# Exploring a nanobody interface with a bacterial tyrosine recombinase domain

The target is a bacterial protein containing a tyrosine recombinase domain, and the sequence used here may cover just one domain of it. The nanobody's site is mostly helical, with a short strand and some loop residues alongside.

Target sequence: MAFQKGENPHRPIAGSTIKVEPIRDKKAIVRIKKILANHPRDLCLFTVGINTAYRANELLSLRVGQVKGLQIGDVLELKQSKTHKYRPVTLNATAVAAIQNLLQASELREDDFLFSGQRGVLTVPTVSTLVKSWCQNVGLRGNYGSHTLRKTWGYWQRVERGTSIPLLMEAFGHATQRQTLSYLGIQSDEIAEIYSFEL

Starting nanobody: QVQLQESGGGLVQPGGSLRLSCAASGFTIDEYTMSWVRQAPGEGREWVSTIIPGFDFIYYADSVKGRFTIARDNVKNTLYLLMDSLKSDDTAVYYCARQAFGSPDFDYWGQGTQVTVSS

Backbone model:
């Protein structure tokens, strides 16, 4: 029985892993923020997601009391449910602005989820659907989903700041370099540019 | 090649007004969160105002709210700080700063422009 099902109908061709992409275009990031300007929850989810290394489930676990009153440069710590390790993130001005915008637009209590709606707290699959829609609405081509938020953060750490792989592994909580490399959005033209240096 | 260059500082009497400019080169100013930060003599840096691209979000420190206005001109690639009703406590070097993408840090700073408010 094991040999028949491992052969053809479920080969990686039909169910192959399709990489979720980062947003590599800053103009697209600005356009997404523009279309979300009147949707404080979605704007905050997007903005905090691309300004931190948190997973979607970690973002969705945030309570108002954890972020209320935080200032630029303050540290937000979330405990990972499986590892019991805290993951500290220093908040930048952009993330704080998005949080304050959401809190000002809402009558949320400190024990409410930060990212809640009329139907309750968001789910990770819903975040994937939202991110895909936001990217499509601004003309981005490719495969986007909830991991796009983390991957966008990782991509810009690599291309703009030159952050080392070991530091990115720590920030992502990855056990192997392969996991981290999958978040860096390396493109074939970047690999080709390595060979442009003449000796 | 990223550069920020402030100008427009000077000596002004209390109640007076100034407009600071920050000319940006090497990047498009409306793609980054931009801030004004000031430093009074013998003190640490104090955040003044932030403008966030995309959703027209502007923040002011409580100490300047209602008196200062941050603005940008995307055609000139320039950030402004319009300062009204100046007080002696506003005396500082004013810096324009670009927030590093996805980071708490500012990755580029201008050289600063001196604002002195004295009677």
């Amino acid at each position: 029985m094991a040999f028949q099902k491992g052969e053809n109908p479920h080969r990686p061709i039909a169910g192959s892993t399709i990489k979720v992409e980062p947003i590599r275009d800053k103009k697209a990031i600005v356009r997404i923020k523009k279309i979300l300007a009147n949707h404080p929850r979605d704007l905050c989810l997007f903005t905090v997601g691309i300004n931190t290394a948190y997973r979607a489930n970690e973002l969705l676990s945030l309570r108002v009391g954890q972020v209320k009153g935080l200032q630029i440069g303050d540290v937000l710590e979330l405990k990972q449910s499986k590892t019991h390790k805290y993951r500290p993130v220093t908040l930048n001005a952009t993330a704080v602005a998005a949080i304050q915008n959401l809190l000002q637009a809402s009558e949320l209590r400190e024990d409410d989820f930060l990212f809640s709606g009329q139907r309750g707290v968001l789910t990770v699959p819903t975040v994937s659907t939202l991110v895909k829609s936001w990217c499509q609405n601004v003309g981005l081509r490719g495969n986007y989903g909830s991991h796009t938020l983390r991957k966008t953060w990782g991509y810009w750490q690599r291309v703009e700041r030159g952050t080392s792989i070991p530091l990115l592994m720590e920030a992502f909580g990855h056990a192997t370099q392969r996991q981290t490399l999958s978040y860096l959005g390396i493109q074939s033209d970047e690999i080709a540019e390595i060979y442009s240096f003449e000796l | 090649q990223v550069q920020l260059q402030e100008s427009g500082g000077g000596l002004v009497q209390p109640g007076g007004s100034l407009r600071l400019s920050c000319a940006a080169s090497g990047f498009t100013i409306d793609e980054y969160t931009m801030s004004w930060v000031r430093q009074a003599p013998g003190e640490g840096r104090e955040w003044v105002s932030t403008i966030i691209p995309g959703f027209d979000f502007i923040y002011y420190a409580d100490s300047v709210k209602g008196r200062f206005t941050i603005a940008r001109d995307n055609v000139k690639n320039t950030l402004y700080l319009l300062m009204d009703s100046l007080k002696s406590d506003d005396t500082a070097v004013y810096y324009c700063a670009r927030q590093a993408f996805g980071s708490p840090d500012f990755d580029y700073w201008g050289q600063g422009t001196q604002v002195t408010v004295s009677s």

Every structure and binding effect described here is computed, not measured. Residues are numbered sequentially along each chain, with no antibody numbering scheme. Each mutant is built on and compared with the current lead, the best design up to that point.

## G54L

In the starting nanobody, G54 of CDR2 only grazes target residues V30, K33 and K34. Is there room for a leucine?

Predicted binding is sharply reduced, and the starting design remains the lead. The mutant has no reliable pose from which to read contacts. One possibility is that the loop, as it sits here, cannot accommodate a large side chain.

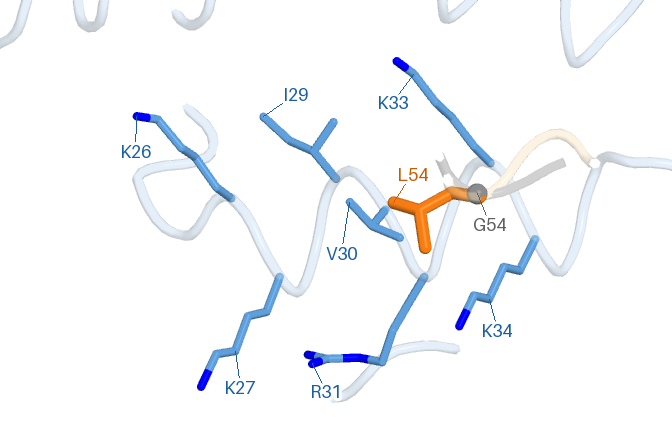
G54L laid onto the earlier design's pose, with the old residue in gray, the new one in orange and target residues, including V30, K33 and K34, in blue. These views use one predicted model apiece and draw its polar contacts as dashes; the text counts only contacts that most of the models share.

## Q99E

Q99 in CDR3 rests against target N92 and hydrogen bonds to the T94 side chain and the backbone of A93 and T94. What happens when its amide becomes a carboxylate?

Predicted binding is greatly improved, making this mutant the current lead. E99 keeps those interactions and adds a hydrogen bond to N92, although binder P104 loses touch with that residue. Glutamate accepts hydrogen bonds through both oxygens, which probably suits this cluster of donors at the start of a target helix.

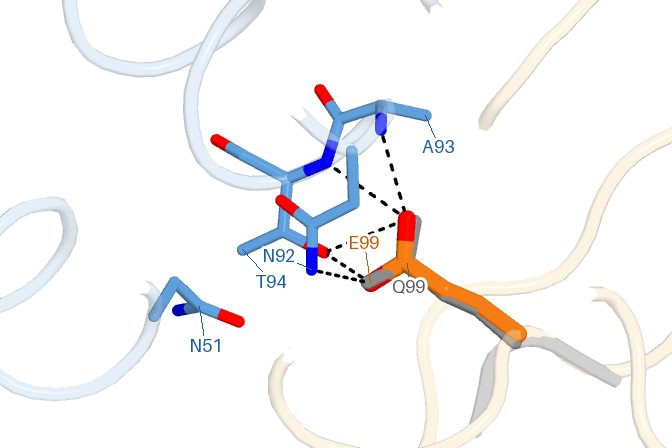
Q99E beside target N51, N92, A93 and T94.

## F57M

The ring of F57 in CDR2 lies against target A97 and N101. Can a flexible methionine stand in for it?

The swap is predicted to be tolerated, but brings no gain and is not kept. M57 contacts target L43, A97 and A98, apparently exchanging one set of packing contacts for a comparable one.

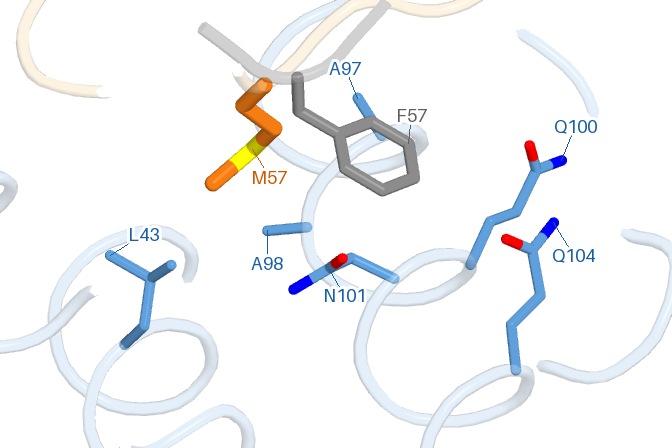
F57M among target L43, A97, A98 and N101.

## I52V

I52, also in CDR2, sits against target T94 and A97. Does trimming one carbon from it matter?

The mutation is predicted to be advantageous and joins Q99E in the current lead. V52 touches the same two residues, so the differences lie elsewhere. Binder E31 gains a salt bridge to target K27, and binder F55 and P104 meet target A98 and N92, respectively, while framework T50 leaves target A93. The smaller side chain may let the nanobody settle more comfortably against the helix.

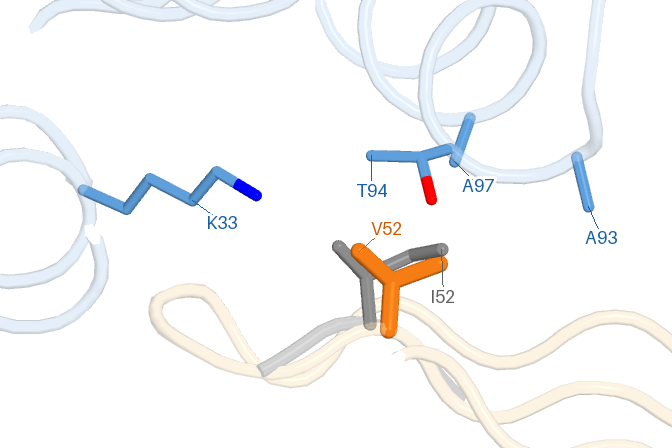
I52V with target K33, A93, T94 and A97.

## G54L on the I52V/Q99E background

Binder G54 still makes only glancing contact with target V30, K33 and K34. How does leucine fare in this setting?

This time predicted binding is improved, and the current lead becomes I52V/G54L/Q99E. L54 nestles against target K33, K34, A37 and L43. Binder R98 gains a salt bridge to target E160 but also nears the positive K26, while binder Y32 loses its hydrogen bonds to both.

The added nonpolar packing is the likely benefit. It evidently depends on Q99E, I52V or both, though these mutants cannot tell us which.

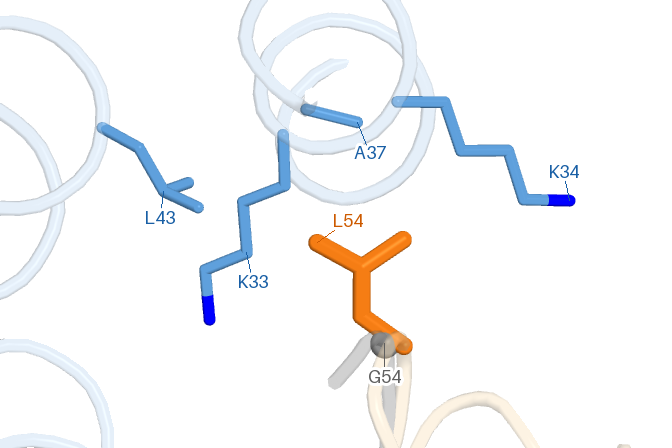
G54L near target K33, K34, A37 and L43, with the old binder laid onto the new pose.

## G102L

G102 in CDR3 hydrogen bonds through its backbone to target N51 and W153. What does replacing this glycine with leucine do?

It is predicted to be severely damaging, so glycine stays. L102 touches target I50, T152, W153 and W156, and its backbone bonds to W153 and Q157. However, binder F101 loses target I50, and the salt bridge from binder R98 to target E160 disappears. Leucine may crowd its neighbor or strain the turn, at a cost its new contacts cannot repay.

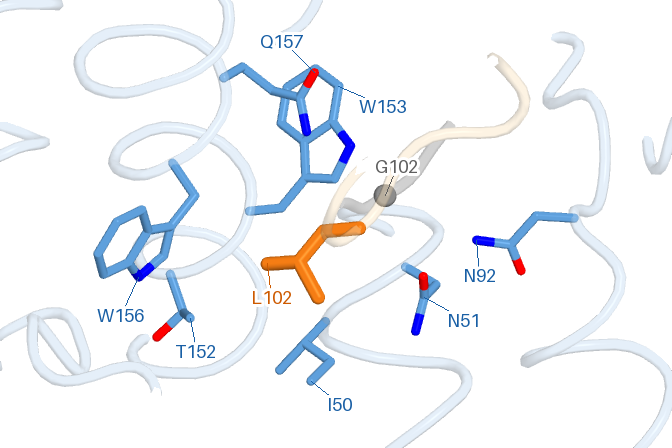
G102L among target I50, N51, T152, W153, W156 and Q157.

## D107N

D107 in CDR3 puts a negative charge near the target's equally negative E160. What is the effect of a neutral asparagine?

Predicted binding is essentially unchanged, and the lead keeps D107. N107 hardly contacts E160, and the result suggests that the repulsion costs little to begin with.

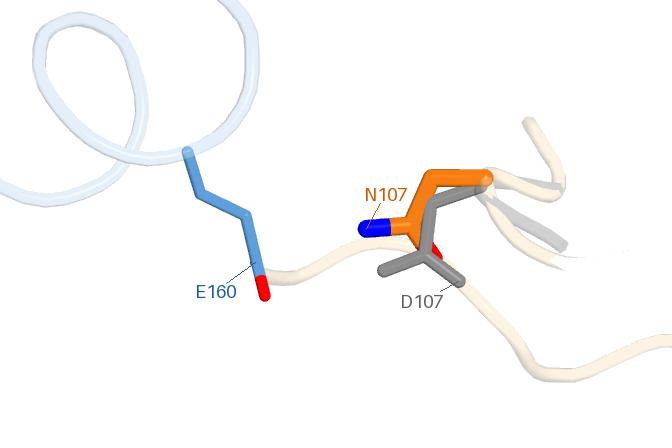
D107N next to target E160.

## F101V

F101 in CDR3 fits against target I29, I50, T152 and W156, with a backbone hydrogen bond to Q157. Will a smaller hydrophobic residue serve?

With valine, predicted binding is reduced, and the mutant is set aside. V101 keeps the backbone bond and touches target K26 and W156, but no longer I29, I50 or T152. It seems too short to fill this largely nonpolar pocket.

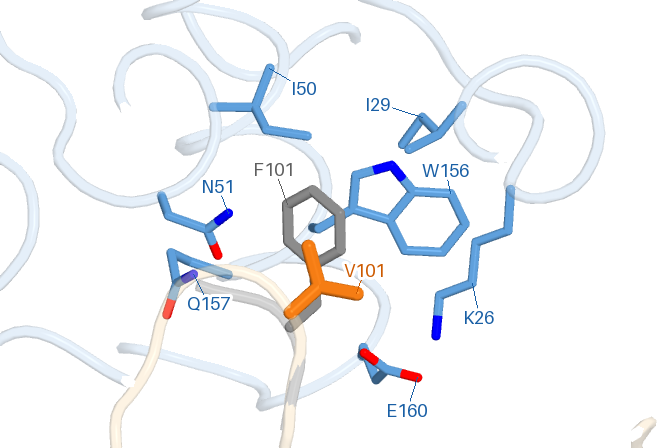
F101V with target K26, I29, I50, W156 and Q157.

## P104L

Further along CDR3, P104 leans on target T90 and N92. How does the interface respond to leucine in place of the rigid ring?

Predicted binding holds steady, and the lead is unchanged. L104 retains both contacts and reaches target G73, while binder E99 loses its bond to the backbone of target T94. The gain and loss may offset each other.

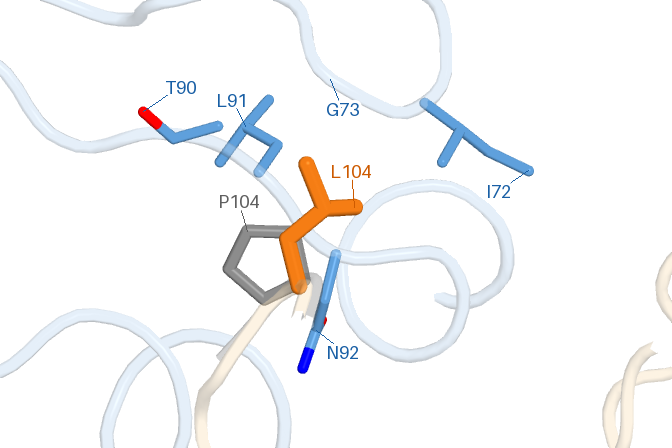
P104L beside target G73, T90 and N92.

## E99A

Binder E99 hydrogen bonds with target N92, A93 and T94. What if it is cut back to alanine?

Predicted binding falls steeply, so E99 stays. No dependable pose emerges for the mutant. A methyl group cannot make glutamate's hydrogen bonds, which supports the idea that this network anchors the nanobody.

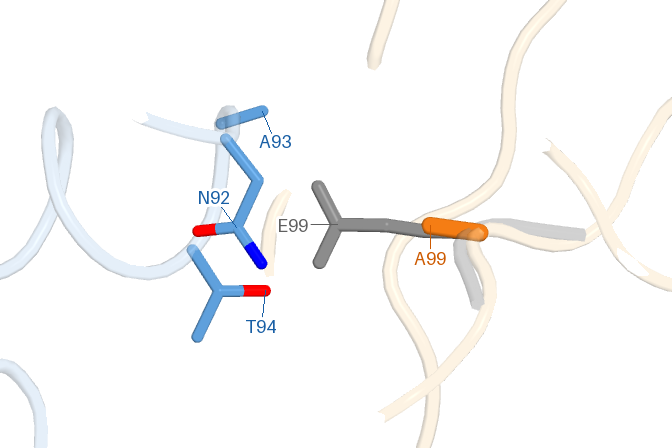
E99A laid onto the earlier design's pose, with target N92, A93 and T94.

## D105P

D105 in CDR3 forms a salt bridge with target R161. Can proline take its place?

The change is predicted to be highly damaging and is dropped. P105 only brushes R161, and CDR2 contacts rearrange too, with binder L54 and F55 both leaving target A37. Losing the charge pair is a likely cause, although proline's constraint on the backbone could also contribute.

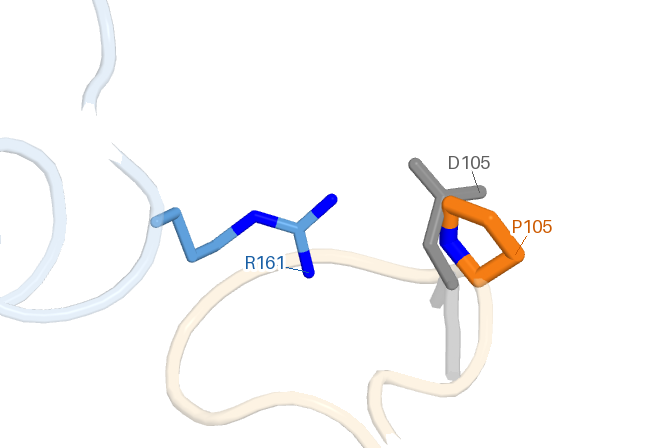
D105P facing target R161.

## D107G

Binder D107 remains close to the like charge of target E160. What follows from removing its side chain altogether?

Predicted binding is greatly reduced, and the lead stands. The pose shifts, leaving G107 in faint contact with target R161 and binder E99 near target E160. Binder E31 loses its salt bridge, and L54 and F55 lose target A37. Since asparagine is tolerated here, glycine's flexibility is a more plausible cause than the missing charge.

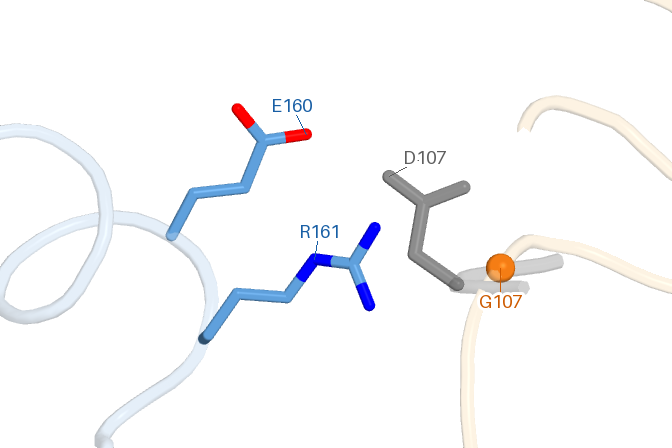
D107G with target E160 and R161.

## F55H

F55 in CDR2 contacts target A37, L43 and N101. How does a smaller, more polar ring compare?

Histidine is predicted to be tolerated, without displacing the current lead. H55 still touches A37 and N101 and adds a hydrogen bond to the A37 backbone. That bond may compensate for losing both the L43 contact and the salt bridge between binder R98 and target E160.

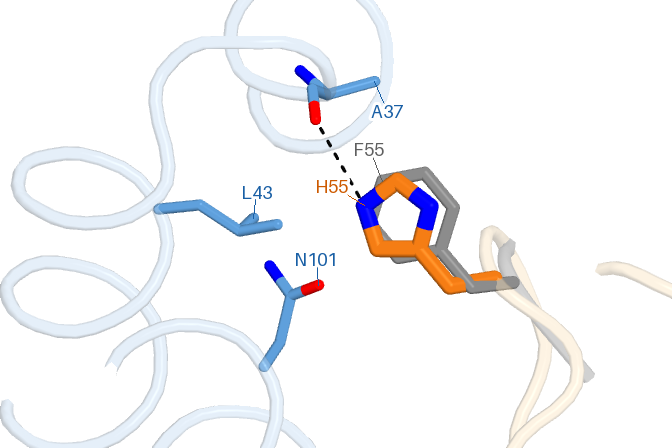
F55H against target A37, L43 and N101.

## F101Y

Binder F101 occupies the pocket lined by target I29, I50, T152 and W156. What does adding a hydroxyl to its ring do?

Tyrosine reduces predicted binding and is not carried forward. Y101 hydrogen bonds to the I50 backbone and keeps most of the packing, but loses I29, while binder P104 parts from target N92. The new bond probably does not cover the cost of fitting a polar group into this pocket.

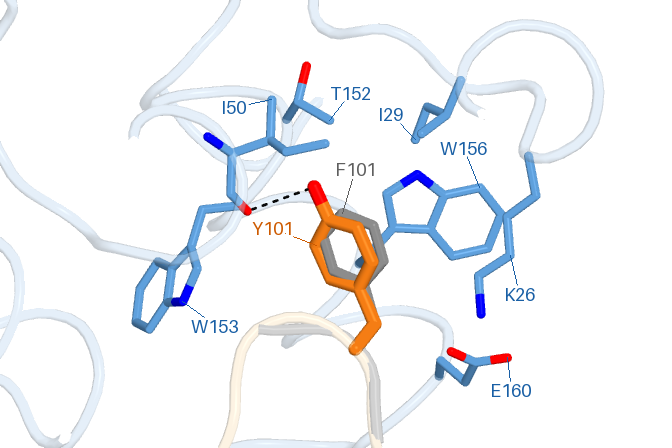
F101Y among target I29, I50, T152 and W156.

## V52E

V52 in CDR2 lies against target A93 and A97. Could glutamate occupy the same spot?

A large loss of binding is predicted, so valine is retained. The mutant cannot be placed on the target with confidence. Two alanine side chains offer nothing to balance a charge, and the earlier preference for valine over isoleucine suggests that space is tight.

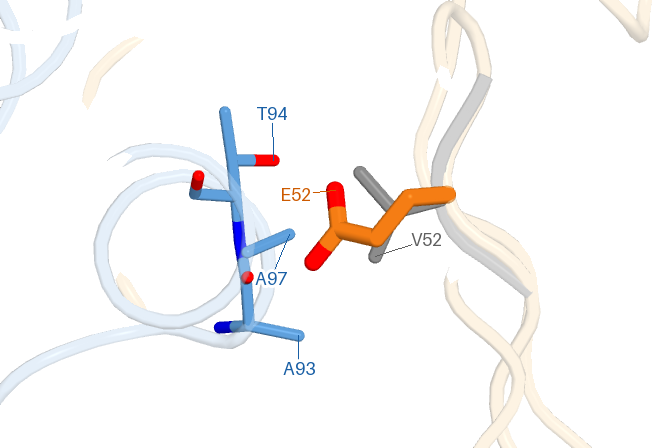
V52E laid onto the earlier design's pose, beside target A93, T94 and A97.

## L54D

Binder L54 touches two target lysines, K33 and K34, as well as A37 and L43. How does a negatively charged aspartate do there?

The mutation is predicted to be damaging, and leucine stays. D54 does form a salt bridge with K33, but gives up the other contacts, and binder F55 and F57 lose target A37 and Q104, respectively. Broad nonpolar packing appears to be worth more here than a charge pair.

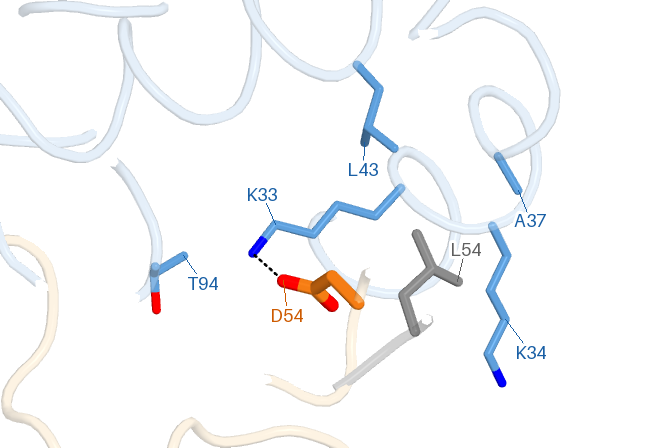
L54D near target K33, K34, A37 and L43.

## Y32V

In the current lead, Y32 of CDR1 just skims target K26. Does changing it to valine make a difference?

Predicted binding is about the same, and the mutation is not adopted. V32 has no lasting contact with the target, while binder T28 gains a hydrogen bond to target K27. The tyrosine seems to contribute little in this background.

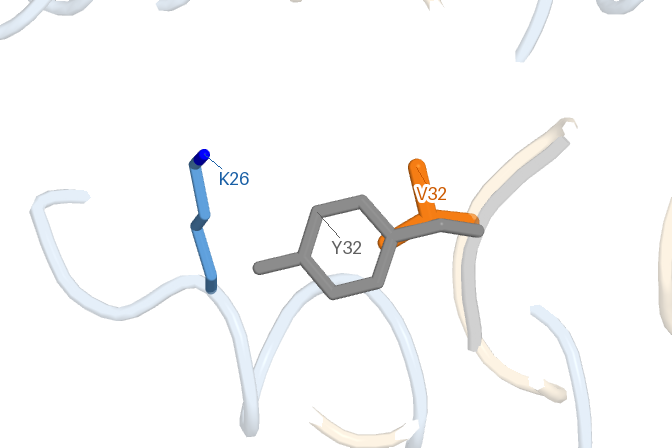
Y32V next to target K26.

## F101N

The ring of binder F101 contacts target I29, I50, T152 and W156. What happens with a small, polar asparagine instead?

Predicted binding is strongly reduced, and the lead keeps phenylalanine. N101 holds the backbone bond to target Q157 and adds a hydrogen bond to E160, but the pocket packing is gone. Binder L54 and F55 also lose target A37. Taken with valine and tyrosine, this suggests that the pocket needs both bulk and nonpolar character.

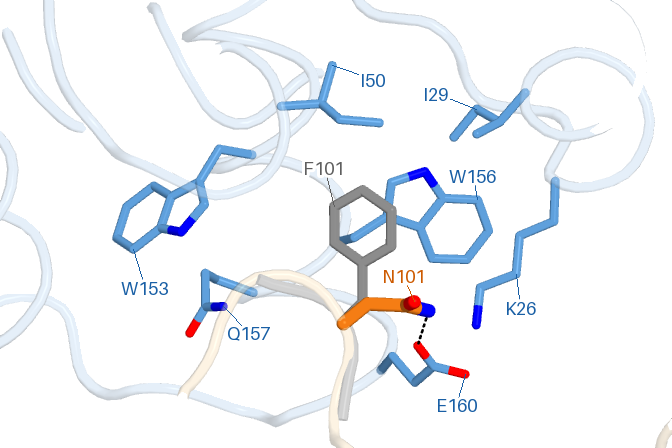
F101N with target I29, I50, W156, Q157 and E160.

## The final design: I52V/G54L/Q99E

The best design of the series carries I52V/G54L/Q99E. Its predicted binding is greatly improved over the starting nanobody, and its interface is modelled with confidence.

Final sequence: QVQLQESGGGLVQPGGSLRLSCAASGFTIDEYTMSWVRQAPGEGREWVSTIVPLFDFIYYADSVKGRFTIARDNVKNTLYLLMDSLKSDDTAVYYCAREAFGSPDFDYWGQGTQVTVSS

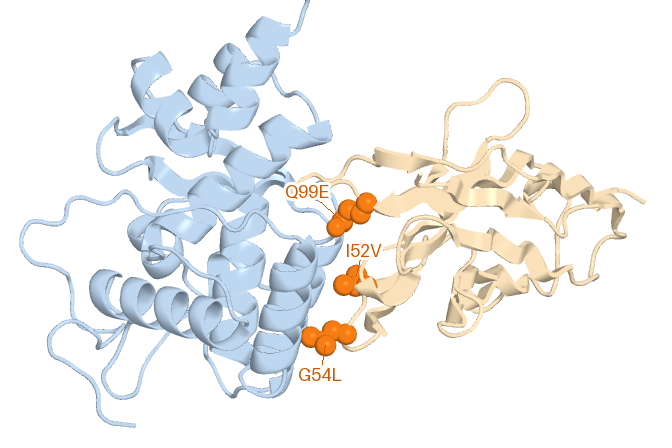
The whole final complex, with the target in pale blue, the nanobody in pale orange and the side chains of I52V/G54L/Q99E as orange spheres.

## What this target wants from a binder

In CDR3, the predictions favor glutamate at 99 to accept hydrogen bonds from target N92, A93 and T94, and phenylalanine at 101 to fill the pocket of target I29, I50, T152 and W156. They also favor keeping glycine at 102 and aspartate at 105, opposite target R161.

In CDR2, they favor a compact valine at 52 against target A93 and A97. Leucine is preferred at 54, reaching target A37 and L43, though its benefit appears only in the background containing V52 and E99. Binder positions 32, 55, 57 and 104 look more permissive, each accepting the one substitution tried, and 107 takes aspartate or asparagine.

The changes to avoid, according to the predictions, are negative charge at 52 or 54, alanine at 99, a smaller or more polar residue at 101, bulk at 102, proline at 105 and glycine at 107. At 54 and 101 in particular, a new salt bridge or hydrogen bond is predicted to be a poor trade for well-fitted nonpolar packing.